Side-chain substitutions in a minibinder against a bacterial bis(5'-nucleosyl)-tetraphosphatase

The starting design was a 68-residue minibinder whose three helices lay mainly against the loops and strands of a bacterial asymmetrical bis(5'-nucleosyl)-tetraphosphatase. All structures and outcomes here were computed from models of the interface, not measured.

Target sequence: MRREKSCGAIVYREGHGQIELLLIKHRFGGHWSFPKGHMESGETEVQTALREVKEETGLSIQLEEGFRECVEYFPKPYIKKQVVYFLGRSLGDEAHRQEEEISELRWVPLADAQRMVTFSNDKNLLKEARKRLFPGPADEAPAQETHRKERGGSFR

Starting binder sequence: NLMEIYMRIEEIEKEVMEEAKAKGGKESLSEIFQKFKERLKKELGEDLNEQQIDNQIEHFRDELRKLQ

In silico complex, binder last:
Amino acid sequence: MRREKSCGAIVYREGHGQIELLLIKHRFGGHWSFPKGHMESGETEVQTALREVKEETGLSIQLEEGFRECVEYFPKPYIKKQVVYFLGRSLGDEAHRQEEEISELRWVPLADAQRMVTFSNDKNLLKEARKRLFPGPADEAPAQETHRKERGGSFR
Amino acid sequence: NLMEIYMRIEEIEKEVMEEAKAKGGKESLSEIFQKFKERLKKELGEDLNEQQIDNQIEHFRDELRKLQ
């Protein structure tokens, strides 16, 4: 059994009373996701995540302590792949995509990110990030109102 | 069965890379991956869901980065 690891981060910023997440779209995938990449020899998980975010988006980030989410799957029967995601605040730099592999970068409100990501693993990652960023029940349903929500990005 | 699906995925990987080599490096990585994605969906779309296809594309990309 071979083991492979990639590391990345859910990147966020704060502005004018709301949290925005950075989503990326690869030229070949067509799905919105988070920056990540393969761990190189001699790197820690944190070093990998910081390097990959910088390479793919141009951003430097500060990681939130205590947030580490792991997704596992088997790309081959003999390979177990682990993807480790951290949560990081953008340090205010302007984002610049890695043009060879990334077709688009987008800052979106958290609610929009939840709707835009396709896969259950990414939706679960966003749920965990929300719990970390808004401590307390993520299901404070009494404050929800509109079940036909188009006004994403209102997080206070 | 599951083993046959994995064997076919590996065959498609090799076919796409052989085709890229035959073109003498004129295909971009993006074109190679798009061809791989389309072939997976066409041949294995009833066997693989969208997440599994995306996982295979990402794995293939990671393997090709080792060639840089």

The binder's first helix met the target loop from Phe74 to Tyr78, and its second lay beside target Arg27, Phe28 and Gly29. The third ran from target Phe119 past Phe28 and Pro75 to a charged patch formed by the target's Arg2, Glu4 and Lys81.

The first variant changed histidine 59 to phenylalanine and lysine 66 to arginine, and the modelled interface improved. On the third helix, His59 had hydrogen-bonded to target Glu4 and rested on Pro75. Phe59 gave up the bond but reached target Lys76 and Ile79 as well, suggesting that a nonpolar ring suited this spot. Arg66 remained near target Arg2 while adding a salt bridge to Glu4 and a hydrogen bond to His38. Either substitution could have been responsible, and both were kept.

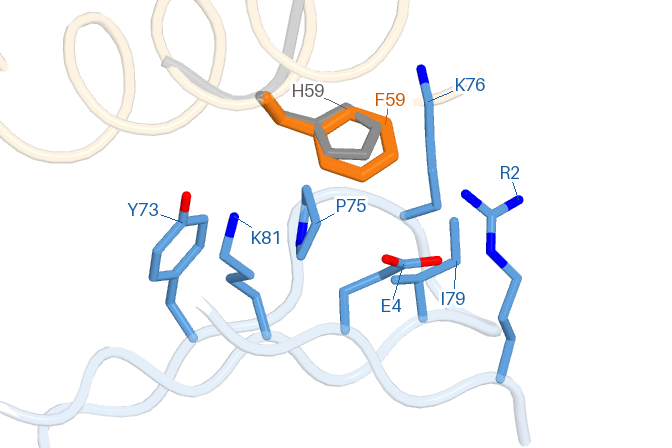
Histidine 59 to phenylalanine, with the old side chain gray, the new one orange, and target residues including Glu4, Pro75, Lys76 and Ile79 blue. These views use one predicted model apiece and draw its polar contacts as dashes; the description keeps to bonds found in a majority of the models.

Changing tyrosine 6 to methionine and phenylalanine 59 to tyrosine ranked lower than the best design so far. On the first helix, Met6 lost the tyrosine's hydrogen bond to the target Phe74 backbone and its contact with Pro75. Tyr59 bonded to target Glu4 but left Lys76, and binder Glu63 lost its salt bridge to target Arg2. The restored bond to Glu4 apparently did not cover these losses.

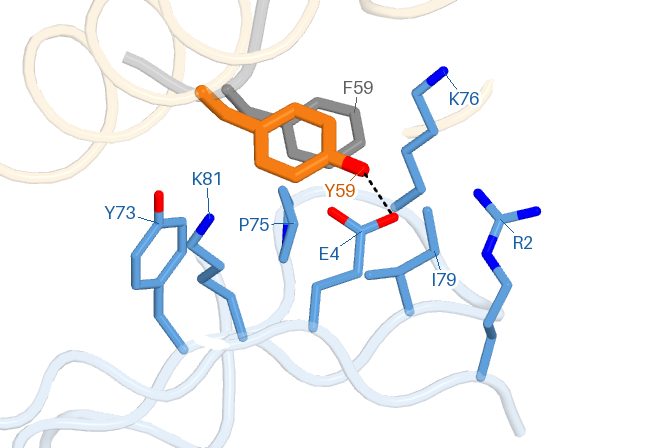
Phenylalanine 59 to tyrosine near target Glu4, Pro75, Ile79 and Lys81.

Tyrosine 6 to tryptophan with glutamine 51 to threonine was predicted to be very harmful. Trp6 still lay along target Pro75 to Pro77, without the bond to Phe74, and Thr51 still touched target Phe119. The binder shifted, however, and lost contacts on all three helices, perhaps because the larger ring did not fit the original placement.

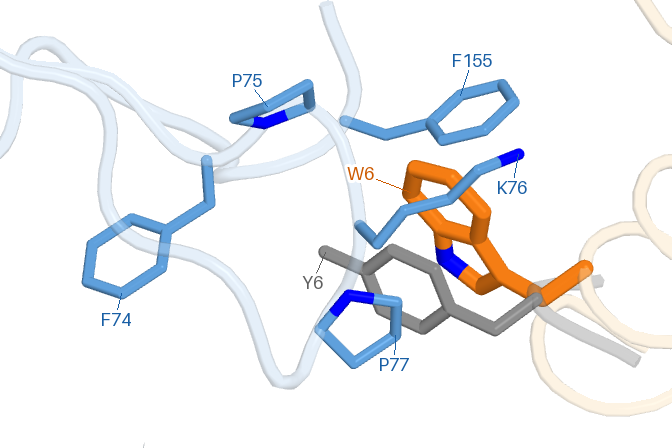
Tyrosine 6 to tryptophan beside target Phe74 to Pro77 and Phe155.

With glutamate 13 to tyrosine and glutamine 34 to lysine, predicted affinity was lower. Glu13 had formed a salt bridge with target Lys76, while Gln34 had only grazed target Phe28. Neither replacement found a lasting partner. Losing the charge pair seemed the likelier cause, even though binder Glu10 picked up a bridge to the same lysine.

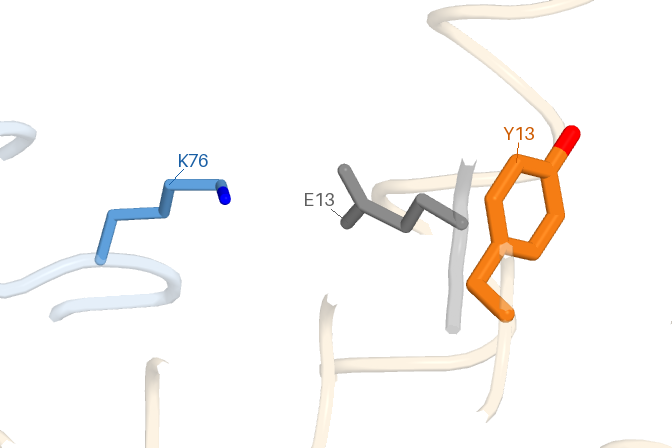
Glutamate 13 to tyrosine near target Lys76.

The next variant combined asparagine 55 to isoleucine with glutamine 56 to phenylalanine, and the modelled interface deteriorated sharply. These third-helix residues had hydrogen-bonded to target Tyr73 and the Pro75 backbone, respectively. Ile55 instead met target Phe119 and Phe155, Phe56 hardly reached Pro75, and binder Tyr6 lost its bond to target Phe74. Extra hydrophobic bulk seemed a poor exchange for well-placed polar contacts.

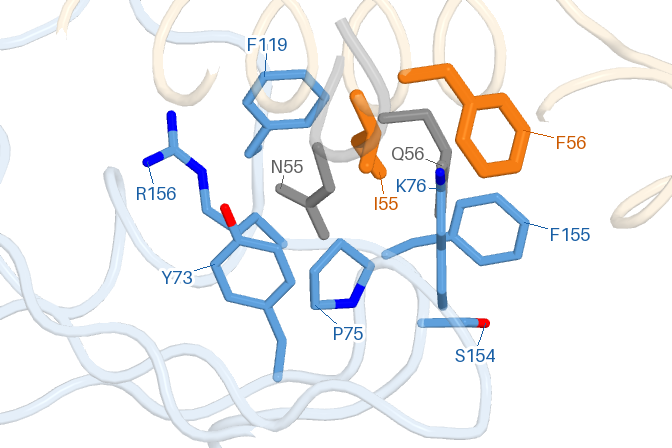
Asparagine 55 to isoleucine and glutamine 56 to phenylalanine, with target Tyr73, Pro75, Phe119 and Phe155.

Glutamate 63 to glycine together with arginine 66 to phenylalanine was inferior by the score. The salt bridges to target Arg2 and Glu4 disappeared, and Phe66 only brushed target His38. Relieving the like-charge pairings in this patch apparently did not compensate, and glycine may also have loosened the helix.

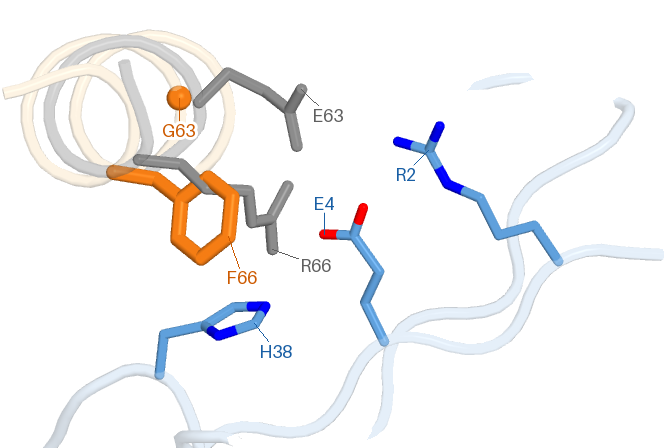
Glutamate 63 to glycine and arginine 66 to phenylalanine, with target Arg2, Glu4 and His38.

Changing tyrosine 6 to phenylalanine and arginine 61 to leucine left the ranking about the same. Phe6 kept the ring contacts but could not bond to target Phe74. Leu61 traded a hydrogen bond to target His26 for contact with Phe28 and His31. The binder shifted, gaining contact around target Phe28 and losing some at Phe119, so the effects may have cancelled. Neither substitution was kept.

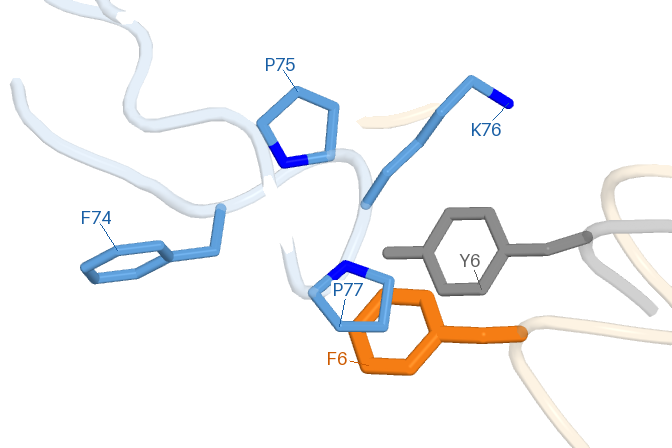
Tyrosine 6 to phenylalanine beside target Phe74 to Pro77.

Glutamine 34 to tyrosine with arginine 65 to histidine was predicted to be harmless, though no better, and was not carried forward. Tyr34 stayed at the fringe of target Phe28. Near the binder's end, His65 replaced a salt bridge to target Glu101 with a hydrogen bond, which may have served about as well.

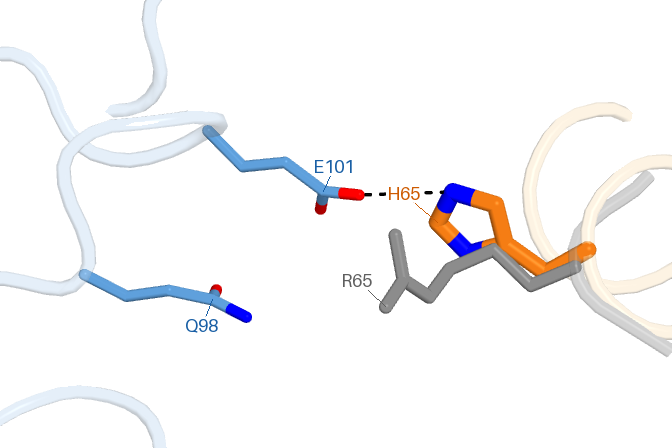
Arginine 65 to histidine near target Gln98 and Glu101.

A variant carrying glutamate 58 to aspartate and phenylalanine 59 to glutamate ranked far lower. The shorter Asp58 preserved the salt bridge to target Lys36 but no longer lay against it. Glu59 gained a bridge to target Lys81, yet lost Lys76 and Ile79 and sat close to the negative Glu4. Lost nonpolar contact plus repulsion was a plausible explanation.

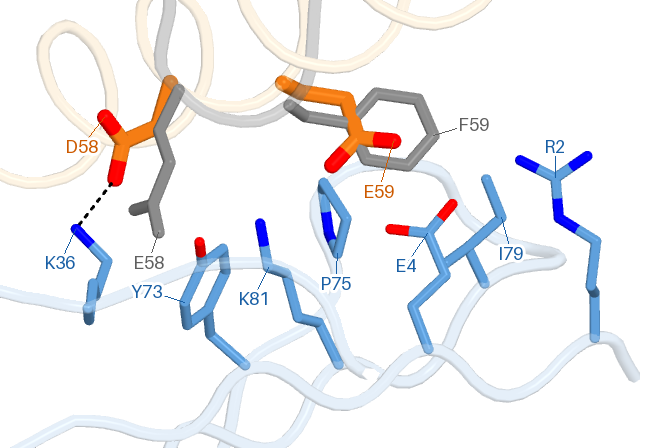
Glutamate 58 to aspartate and phenylalanine 59 to glutamate, with target Glu4, Lys36, Pro75 and Lys81.

Serine 30 to isoleucine and glutamine 51 to leucine left predicted affinity essentially unchanged. On the second helix, Ile30 kept contact with target Phe28 and added Glu100, while Leu51 rested on target Phe119 as glutamine had. Greater hydrophobicity seemed to offer little here, and neither was retained.

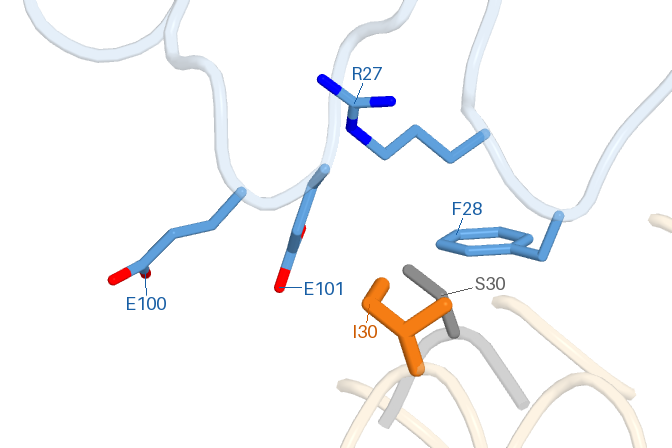
Serine 30 to isoleucine near target Arg27, Phe28, Glu100 and Glu101.

Aspartate 54 to tyrosine, paired with arginine 66 to lysine, was superior by the score. On the third helix, Asp54 had touched target His31 and Phe119. Tyr54 kept these, spread across His26, Phe28 and Gly29, and hydrogen-bonded to His26, so its ring appeared well matched to this aromatic patch. Lys66 retained the bridge to target Glu4 but lost His38, making the tyrosine the likelier contributor, although it was not tested alone. Both entered the best design so far.

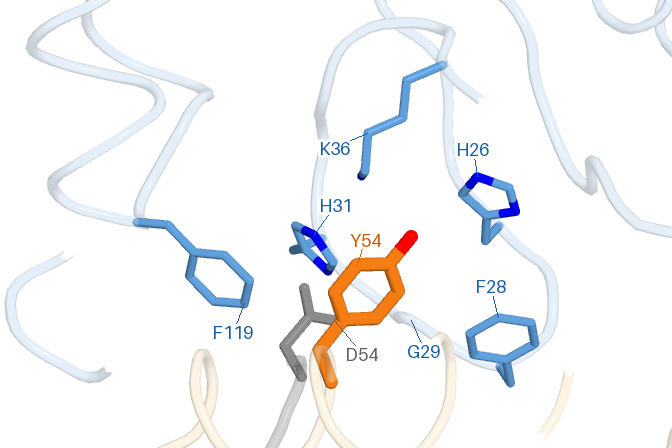
Aspartate 54 to tyrosine among target His26, Phe28, Gly29, His31 and Phe119.

Next came phenylalanine 33 to leucine and isoleucine 57 to valine, which together were predicted to be helpful. Both positions touched target Phe28 before and after, so the local contacts did not explain the gain. Elsewhere, binder Gln51 gained a hydrogen bond to the target Asn121 backbone, and the backbone of binder Asn55 bonded to target Tyr73. Smaller side chains may have let the helices settle more closely. Both were carried forward.

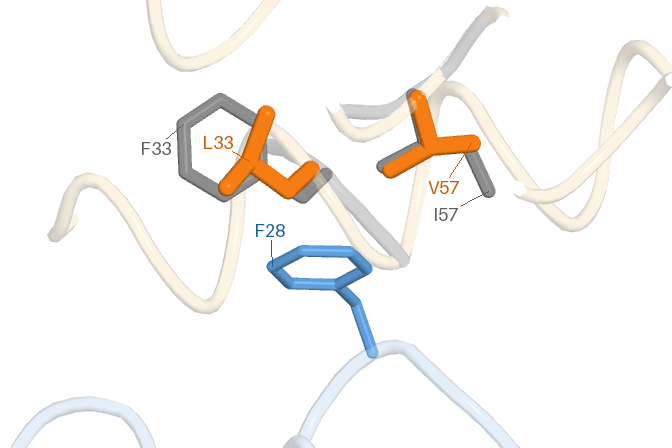
Phenylalanine 33 to leucine and isoleucine 57 to valine beside target Phe28.

After leucine 2 to tyrosine and glutamine 56 to asparagine, the modelled interface deteriorated. Binder position 2 moved from target Phe155 to Pro77. Asn56 lost the hydrogen bond to the target Pro75 backbone, probably because its amide had less reach. Binder Gln51 also came away from target Asn121.

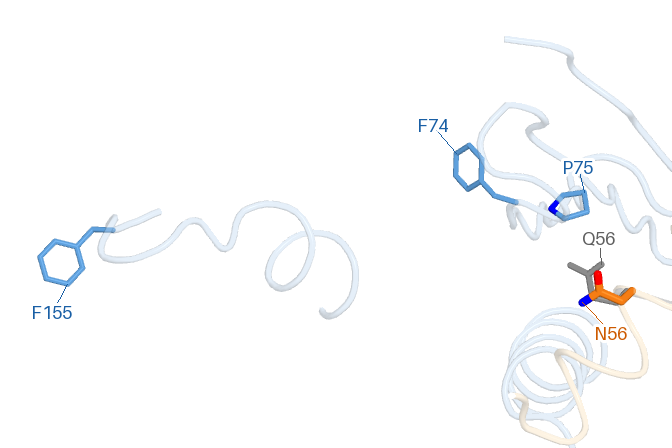
Glutamine 56 to asparagine near target Phe74, Pro75 and Phe155.

Glutamate 50 to aspartate with glutamate 63 to lysine ranked lower than the best design so far. Asp50 maintained contact with target Phe119, but Lys63 lost the salt bridge to target Arg2 and found no stable alternative. The charge reversal was the more obvious suspect, although binder Gln51 also lost its bond to target Asn121.

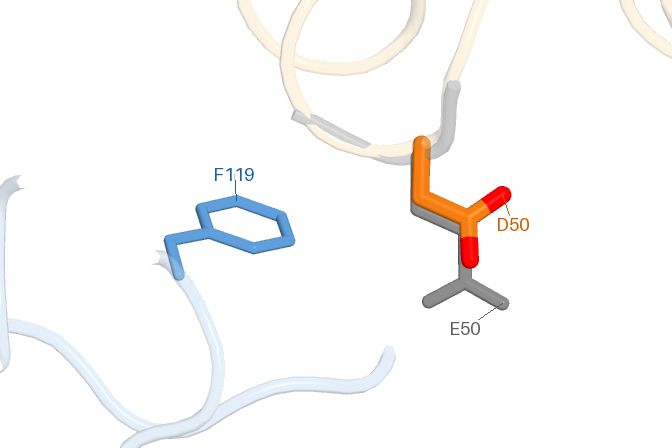
Glutamate 50 to aspartate beside target Phe119.

Changing glutamate 10 to aspartate and tyrosine 54 to tryptophan made no clear difference to the score. Asp10 held the salt bridge to target Lys76 but lost the hydrogen bond to Tyr78. Trp54 covered the same target patch as tyrosine without bonding to His26, suggesting that ring coverage mattered more than that bond. Neither was adopted.

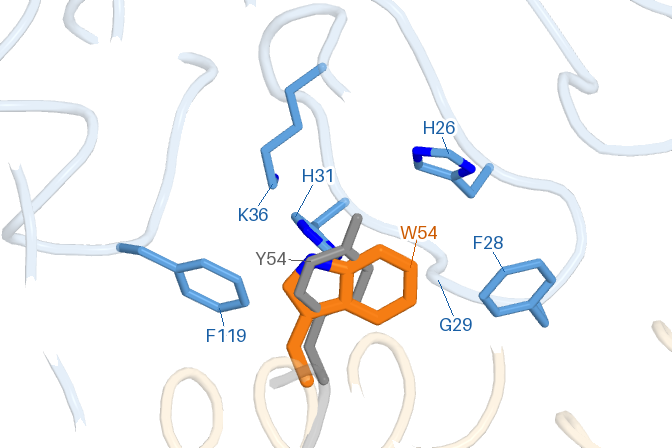
Tyrosine 54 to tryptophan among target His26, Phe28, Gly29, His31 and Phe119.

Methionine 3 to tryptophan with glutamate 63 to lysine was predicted to be harmful. Trp3 touched target Pro77 just as methionine had, while Lys63 again gave up target Arg2. Binder Glu10 also lost its bridge to target Lys76. A second decline with Lys63, beside a different partner substitution, strengthened the case for keeping the acid.

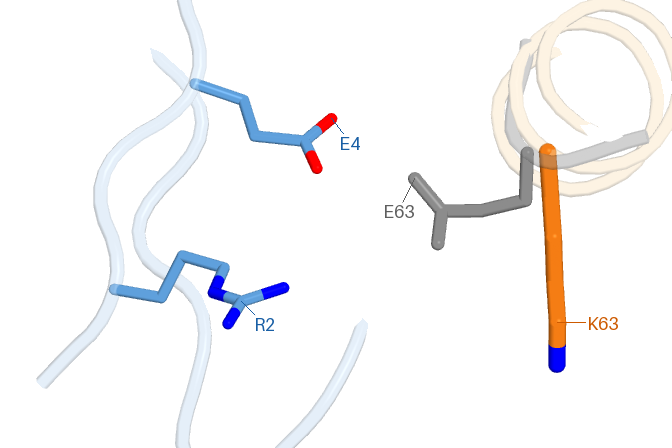
Glutamate 63 to lysine near target Arg2 and Glu4.

The best design overall was the variant that introduced Leu33 and Val57. It also carried Tyr54 and Phe59, with position 66 back at its original lysine. It ranked far higher than the start, and its interface was predicted with confidence.

Final binder sequence: NLMEIYMRIEEIEKEVMEEAKAKGGKESLSEILQKFKERLKKELGEDLNEQQIYNQVEFFRDELRKLQ

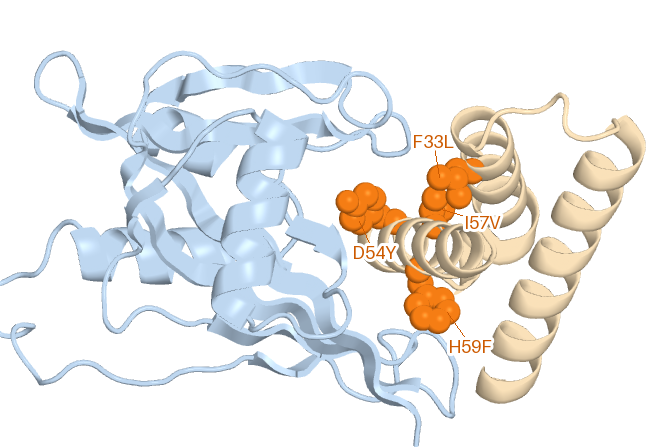
The final complex, with the target pale blue, the binder pale orange, and side chains that differ from the start as orange spheres.

Since substitutions always came in pairs, the preferences of single positions remained inferences. The predictions favored a large aromatic at binder position 54, spanning target His26, Phe28, His31 and Phe119, and phenylalanine at 59 against target Pro75, Lys76 and Ile79. They also favored modest aliphatic side chains at 33 and 57 around target Phe28, and tyrosine at 6 along the Pro75 loop, where phenylalanine appeared tolerable.

Around these, the predictions favored keeping binder Asn55 and Gln56 for their hydrogen bonds, acids at 10 and 13 facing target Lys76, and binder Glu63 and a basic residue at 66 opposite target Arg2 and Glu4. Binder positions 30 and 65 looked more permissive. The changes to avoid, as modelled, were an acid or tyrosine at 59, methionine or tryptophan at 6, a shorter or aromatic side chain at 56, and removal or reversal of the charges that paired with the target.